Student: The target is a BrnT family toxin from an Omnitrophica bacterium.

Target sequence: MRIKGFDWNRWNIEHIDRHSVTPQEVEEACYNQPISRKTKNGLYIVYGQTDAGRYLFIVVRYNPQGIVYVITARIMTKKEQIYYHKRR

Starting minibinder: HEEEFEDEEEDEDEDELAALAQALIPAIMEFAAAVRQGEEGEEAFREFLEGIVSFIVEFLREFYEHFSPSQRRLAKEAIEIIERFARRAQ

Co-folded model of the target and the binder:
């Protein structure tokens, strides 16, 4: 997956804000040693860390032009952090 | 310019799929609640639906058997909400 940009709107900004995650943190996590996984249904899961070291679990819809729509983002569970460290 | 990484594997992990499904349900319910609060919310929700509704519905249905009874109820409600709004958006 190659990310050229993010499709932010009021909806996805407000949704991730409820998880105490900002758009900037999502973008940082997508840059800082991310692991991306494509699902059968065309959604991508992105595991990454913010500049401050927060572990984010991010779900995006990716298009071939490289623009991602962030569907949700939250802090990784402990199990997910173990997976991330093992794979990064 | 952001760094790009290739996907590690094509096969899906059941634990990963469970996490994905569980993350999507609250997002959909929050979107639906916000739509009920105003017209501006309905427009943004319509854009959300056009981009992702088929992926979410298929995913929740495919992973349904891995949910607890309470999660199954929530997933069923989320699917009904999505399909209802998808019909209105057409």
């Amino acid at each position: 997956m190659r990310i050229k940009g993010f499709d932010w709107n009021r909806w996805n900004i407000e949704h991730i804000d409820r998880h105490s995650v900002t758009p900037q943190e999502v973008e940082e996590a997508c840059y800082n040693q991310p692991i991306s996984r494509k699902t059968k249904n065309g959604l991508y899961i992105v595991y990454g860390q913010t500049d401050a070291g927060r572990y984010l679990f991010i779900v995006v819809r990716y298009n071939p032009q490289g623009i991602v729509y962030v569907i949700t983002a939250r802090i990784m569970t402990k199990k997910e952090q173990i997976y991330y460290h093992k794979r990064r | 310019h952001e760094e790009e990484f290739e996907d590690e594997e094509e096969d899906e992990d059941e634990d990963e799929l469970a996490a994905l499904a569980q993350a999507l349900i609250p997002a959909i319910m929050e979107f639906a609640a916000a739509v009920r609060q105003g017209e501006e919310g309905e427009e943004a929700f319509r854009e959300f639906l056009e981009g992702i509704v088929s992926f979410i519905v298929e995913f929740l249905r495919e992973f349904y058997e891995h949910f607890s009874p309470s999660q199954r109820r929530l997933a069923k409600e989320a699917i009904e909400i999505i399909e209802r709004f998808a019909r209105r958006a057409q």

Tutor: All structures and outcomes here are computed predictions about the interface, not measurements.

Student: Binder Pro26 and Gly51 only graze target His15 and Arg61, respectively. Is predicted binding enhanced by Pro26→Asp + Gly51→Arg?

Tutor: Yes, enhanced, and this becomes the parent sequence. Arg51 forms a salt bridge with target Asp7, a backbone hydrogen bond with target Arg61, and packing against target Tyr69. Asp26 has no lasting contact. Arginine's reach probably helps, though removing proline could also steady the first helix.

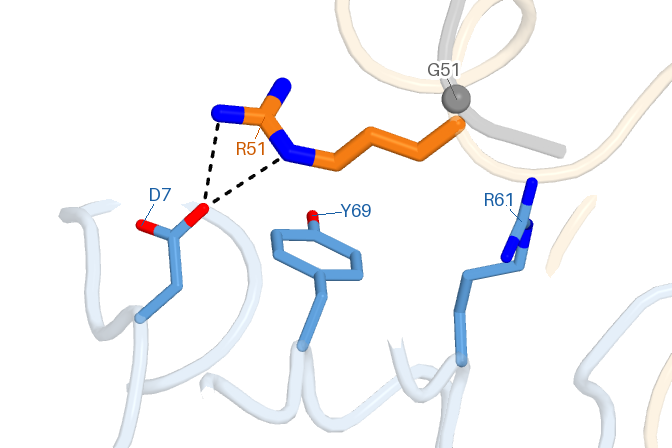
Gly51→Arg with target Asp7, Arg61 and Tyr69; the old side chain is gray, the new one orange and target residues blue. The close-ups each come from a single predicted structure, whose polar contacts are dashed; the text counts only contacts that most of the models share.

Student: Binder Glu30 hydrogen-bonds to target His15. How would Glu30→Asp change the interaction?

Tutor: It likely wouldn't change predicted binding, so the parent stays. Asp30 keeps that bond, packs against target His15 and Arg18, and forms a salt bridge with the latter. Either acid seems to suit this patch.

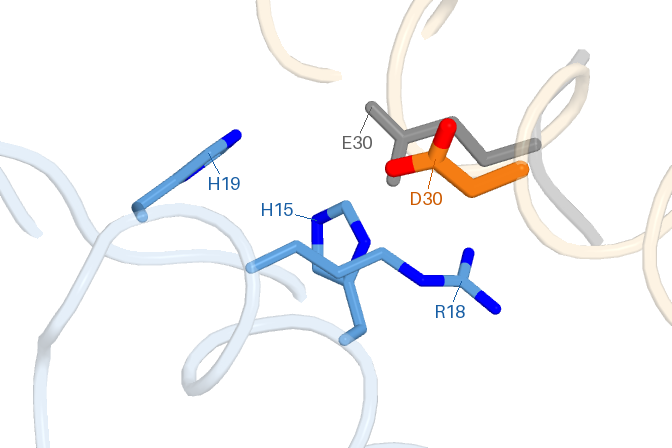
Glu30→Asp with target His15, Arg18 and His19.

Student: Binder Phe55 rests against target Asn41 and Leu43. If I introduce Phe55→Ala, does predicted binding go down?

Tutor: No, it holds steady, and Phe55 stays. Alanine touches both residues plus target Arg61, while binder Glu58 gains a hydrogen bond to target Asn41. The ring appears dispensable.

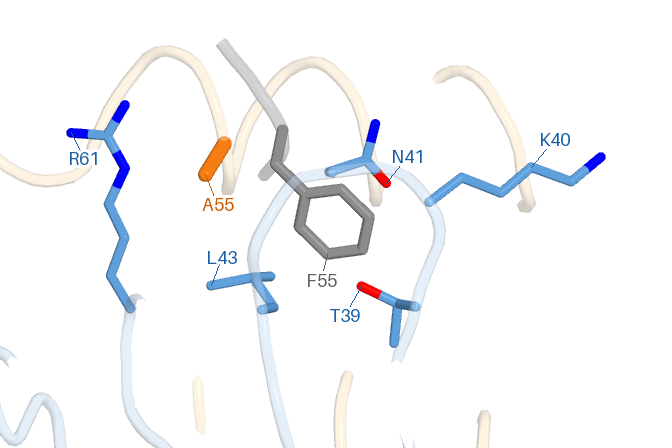
Phe55→Ala with target Asn41, Leu43 and Arg61.

Student: Binder Glu62 forms a salt bridge with target Lys40. Is Phe55→Ala + Glu62→Asp an upgrade?

Tutor: No, more of a predicted sidegrade, and neither is kept. Ala55 packs as it did alone, while the shorter Asp62 only brushes target Lys40 and Asn41. The bridge may matter little, or new packing by binder Glu58 and Phe59 may compensate.

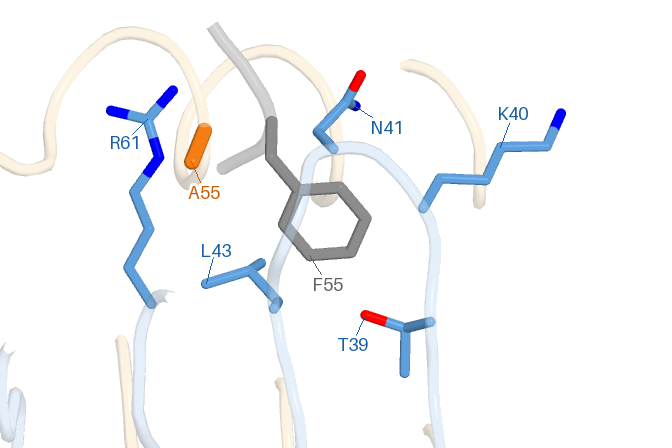
Phe55→Ala in the double variant, with target Lys40, Asn41 and Leu43.

Student: Binder Leu20 packs against target Thr39, Ile45 and Val59, and binder Arg51 reaches target Asp7, Arg61 and Tyr69. My colleague expects Leu20→Asp + Arg51→Lys to bind more poorly than the parent. Is that true?

Tutor: Yes, the prediction is far worse, with no reliable docking, so both are dropped. Burying an acid in a greasy patch is the likelier cause, since lysine keeps the positive charge, but the mutations aren't tested separately.

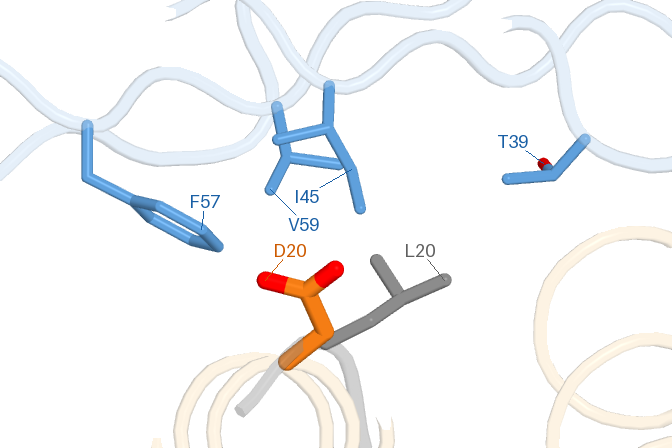
Leu20→Asp overlaid on the parent pose, with target Thr39, Ile45, Phe57 and Val59.

Student: Binder Asp13, in the N-terminal loop, forms a salt bridge with target Arg37. Is predicted binding enhanced by Asp13→Asn?

Tutor: No, essentially unaltered, and Asp13 stays. Neutral asparagine hardly reaches target Arg37, so this particular charge pair seems expendable.

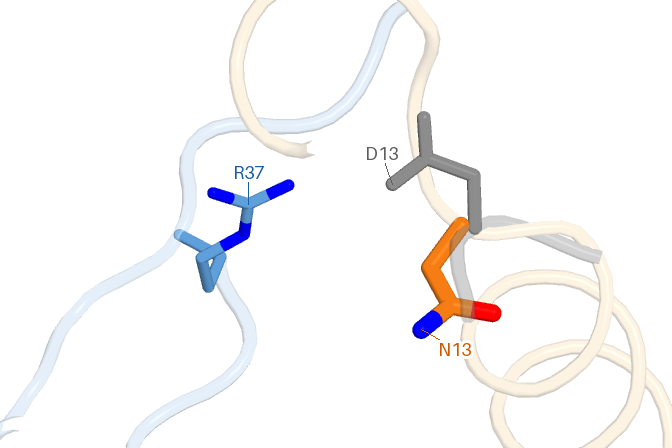
Asp13→Asn with target Arg37.

Student: Binder Glu9 in that loop and Glu47 in the second helix have no consistent target contacts. How would Glu9→Leu + Glu47→Leu change the interaction?

Tutor: It would strengthen it in the model, and both join the parent sequence. Leu9 packs against target Arg37 and Lys38, pairing backbone to backbone with the latter, and binder Phe5 pairs likewise with target Ser36. Leu47 makes no steady contact yet. The loop probably benefits from lying along the target strand, though neither mutation can take sole credit.

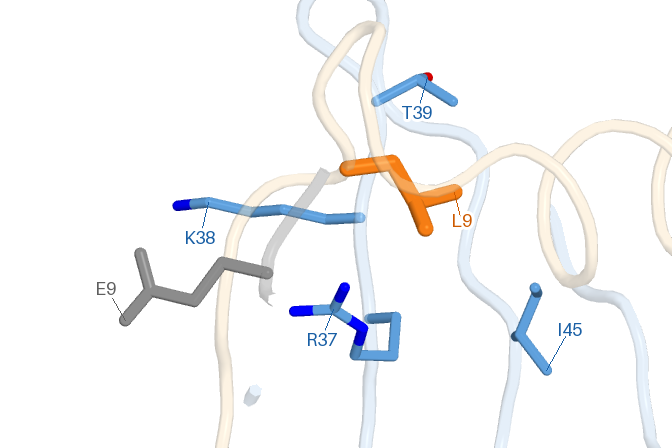
Glu9→Leu, with the old binder overlaid on the new pose, beside target Arg37, Lys38, Thr39 and Ile45.

Student: Binder Ala23 lightly touches target Phe57, Val59 and Thr72. If I introduce Ala23→Asn, does predicted binding go down?

Tutor: Yes, it drops sharply, leaving no trustworthy pose, so Ala23 stays. A larger, polar side chain probably cannot fit against this largely nonpolar sheet surface. Light contact need not mean spare room.

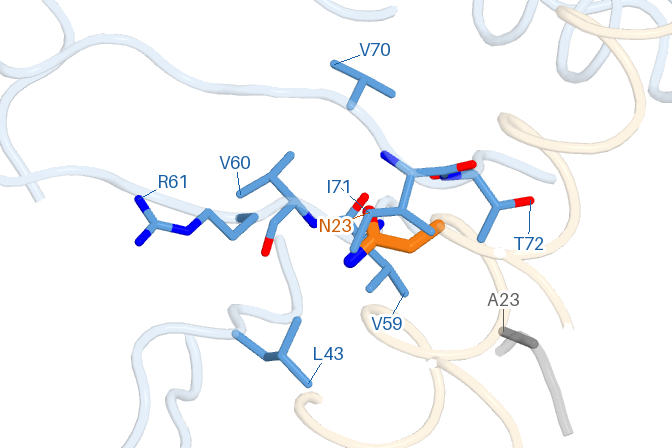
Ala23→Asn overlaid on the parent pose, with target Val59, Ile71 and Thr72.

Student: Binder Glu2 has no stable contact with the target. Is Glu2→Arg an upgrade?

Tutor: No, a sidegrade in the prediction, and it isn't kept. Arg2 finds no partner either, which probably explains why reversing the charge matters so little.

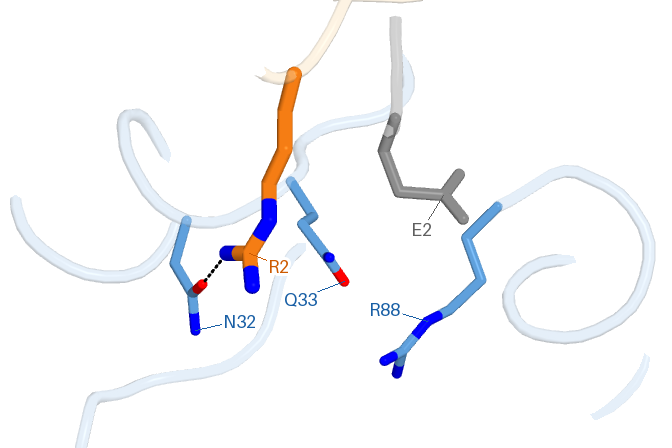
Glu2→Arg with target Asn32, Gln33 and Arg88.

Student: Binder Glu8 packs against target Lys38, and binder Glu40 lies on target Trp11, near the like-charged Glu14. Is my colleague right to expect poorer binding from Glu8→Asp + Glu40→Tyr?

Tutor: No, predicted binding is comparable, and the parent stands. Asp8 forms a salt bridge with target Lys38. Tyr40 packs against target Arg10, Trp11 and Glu14, hydrogen-bonding to the last. The contacts don't explain why nothing is gained.

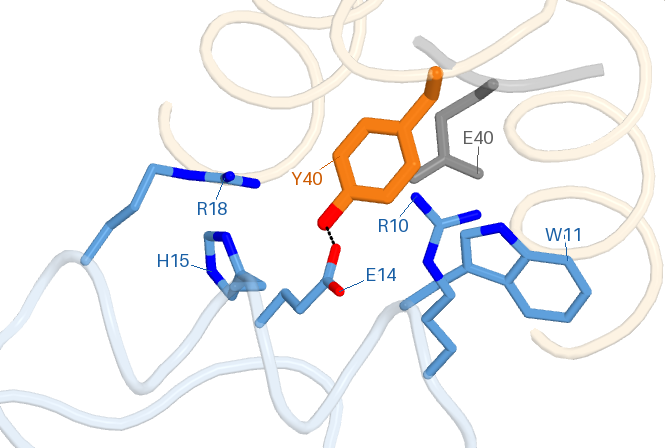
Glu40→Tyr with target Arg10, Trp11 and Glu14.

Student: With binder Glu40 still on target Trp11 and near Glu14, is predicted binding enhanced by Glu40→Ser?

Tutor: No, greatly diminished, with no dependable pose, so serine is rejected. Since the tyrosine variant holds up, losing the charge is an unlikely explanation. Serine may be too small to cover the tryptophan.

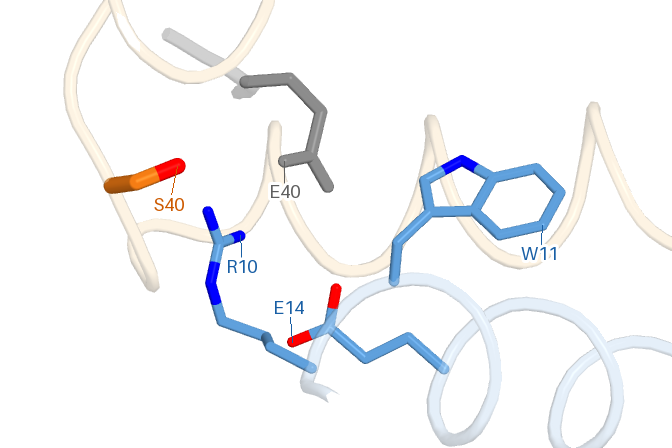
Glu40→Ser overlaid on the parent pose, with target Arg10, Trp11 and Glu14.

Student: Binder Leu24, in the first helix, packs against target Ile71. How would Leu24→Ile change the interaction?

Tutor: It would weaken predicted binding, so Leu24 stays. Ile24 touches target Val59 instead, and binder Glu58 loses its hydrogen bond to target Asn41. Branching nearer the backbone probably spoils the fit, despite the similar hydrophobicity.

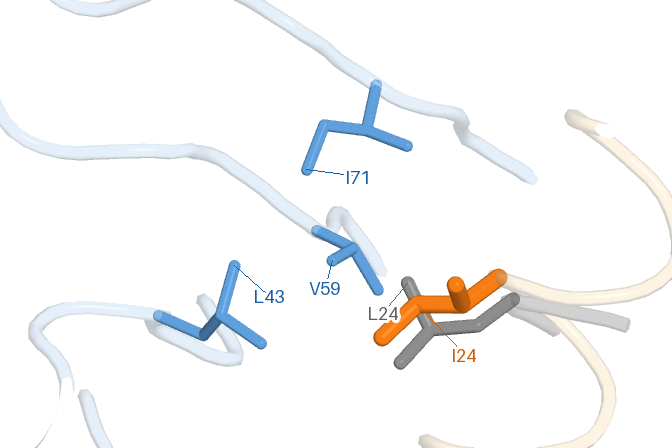
Leu24→Ile with target Leu43, Val59 and Ile71.

Student: Binder Asp7 pairs with the backbone of target Ser36 and Lys38 and forms salt bridges with target Arg37 and Arg87. Binder Glu40 again lies on target Trp11. If I introduce Asp7→Glu + Glu40→Ile, does predicted binding go down?

Tutor: No, it holds steady, and the parent is unchanged. Glu7 keeps the backbone pairing and the bridge to target Arg87, though not to Arg37. Ile40 still packs on target Trp11, supporting the idea that this position needs bulk more than charge.

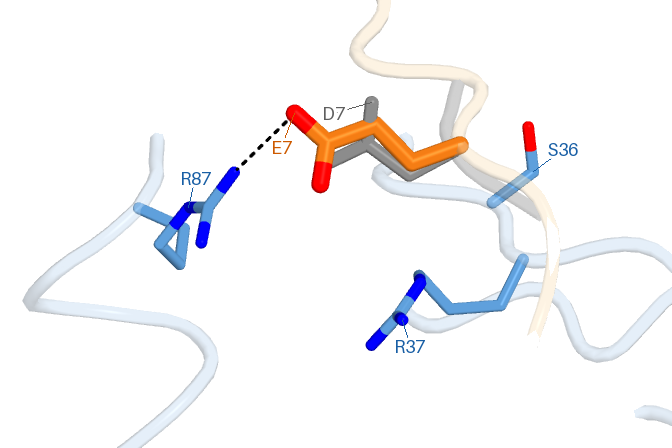
Asp7→Glu with target Ser36, Arg37 and Arg87.

Student: Binder Ile52, in the second helix, packs against target Arg61, Tyr69 and Ile71. Is Ile52→Asn an upgrade?

Tutor: Yes, a large predicted upgrade, and it enters the parent sequence. Asn52 still packs against target Tyr69 and Ile71 and now hydrogen-bonds to target Arg61. Binder Arg51 regains its backbone bond to that arginine, and binder Glu43 settles onto target Trp11. The amide probably gives the arginine a polar partner that isoleucine cannot.

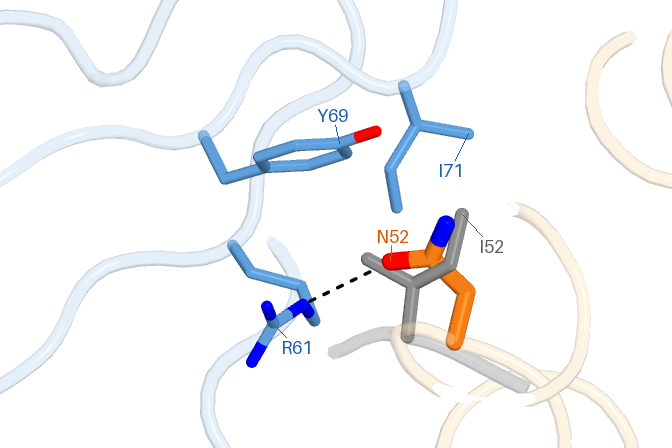
Ile52→Asn with target Arg61, Tyr69 and Ile71.

Student: Given that contact between binder Glu43 and target Trp11, my colleague expects Glu43→Gly to bind more poorly. What is your opinion?

Tutor: The prediction agrees with your colleague, so Glu43 stays. Gly43 loses the contact, binder Ala44 also leaves target Trp11, and binder Phe31 leaves target His15. Glycine probably both removes packing and loosens the helix.

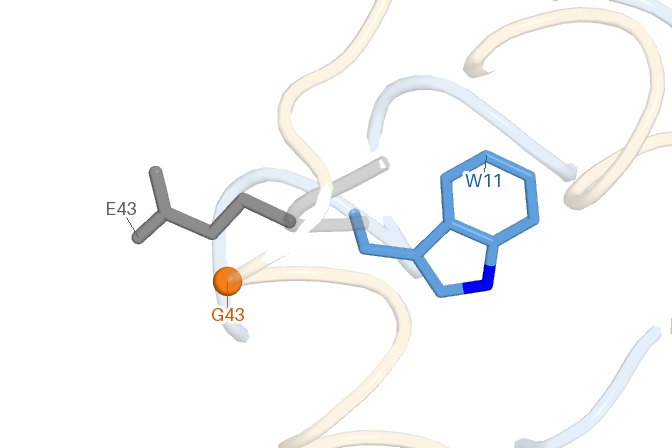
Glu43→Gly with target Trp11.

Student: Binder Ala34 has no persistent target contact in the parent. Is predicted binding enhanced by Ala34→Lys?

Tutor: No, diminished, and Ala34 stays. Lys34 sits close to target Arg18, where like charges probably repel, and binder Glu43 loses its packing on target Trp11.

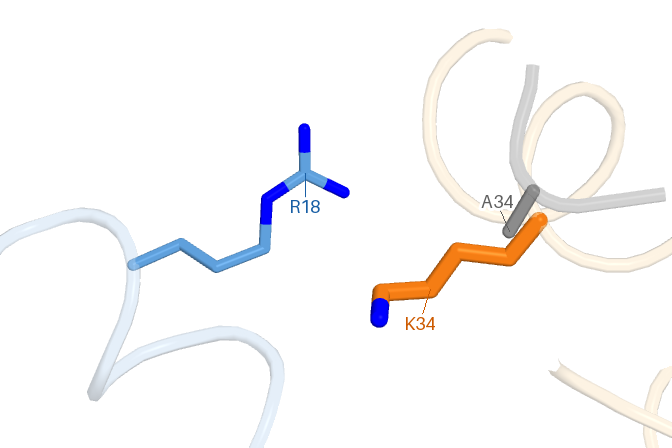
Ala34→Lys with target Arg18.

Student: Which design comes out best, and what does this target want?

Tutor: The best carries Glu9→Leu + Pro26→Asp + Glu47→Leu + Gly51→Arg + Ile52→Asn, and its predicted binding is far better than at the start.

Final sequence: HEEEFEDELEDEDEDELAALAQALIDAIMEFAAAVRQGEEGEEAFRLFLERNVSFIVEFLREFYEHFSPSQRRLAKEAIEIIERFARRAQ

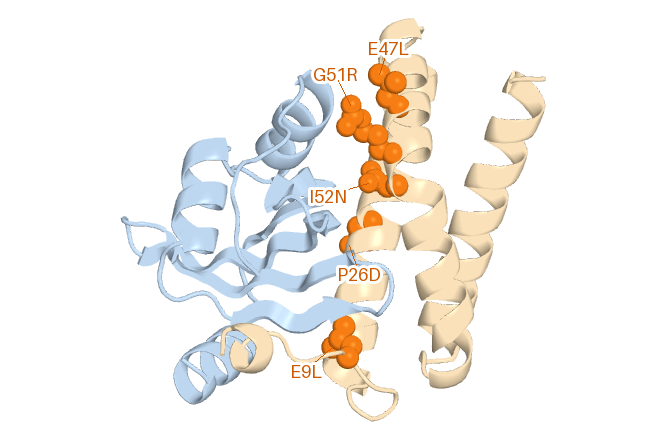
The final complex, with the target pale blue, the binder pale orange and mutated side chains as orange spheres.

Tutor: The predictions favor a snug nonpolar center, with binder Leu20 on target Ile45 and Val59, binder Leu24 on target Ile71, and a small residue at binder position 23. Beside it, they favor binder Asn52 bonding to target Arg61, and binder Arg51 reaching target Asp7 and Tyr69. The binder loop around Leu9 lies along the target strand at Arg37 and Lys38. Target Trp11 seems to want cover, supplied in the final design by binder Glu43, Ala44 and Leu47, with a sizeable side chain nearby at position 40.

On the binder, the predictions argue against asparagine at 23, isoleucine at 24, serine at 40, glycine at 43, positive charge at 34 and, less certainly, an acid at 20. The ring at 55 and the salt bridges from 13 and 62 appear negotiable.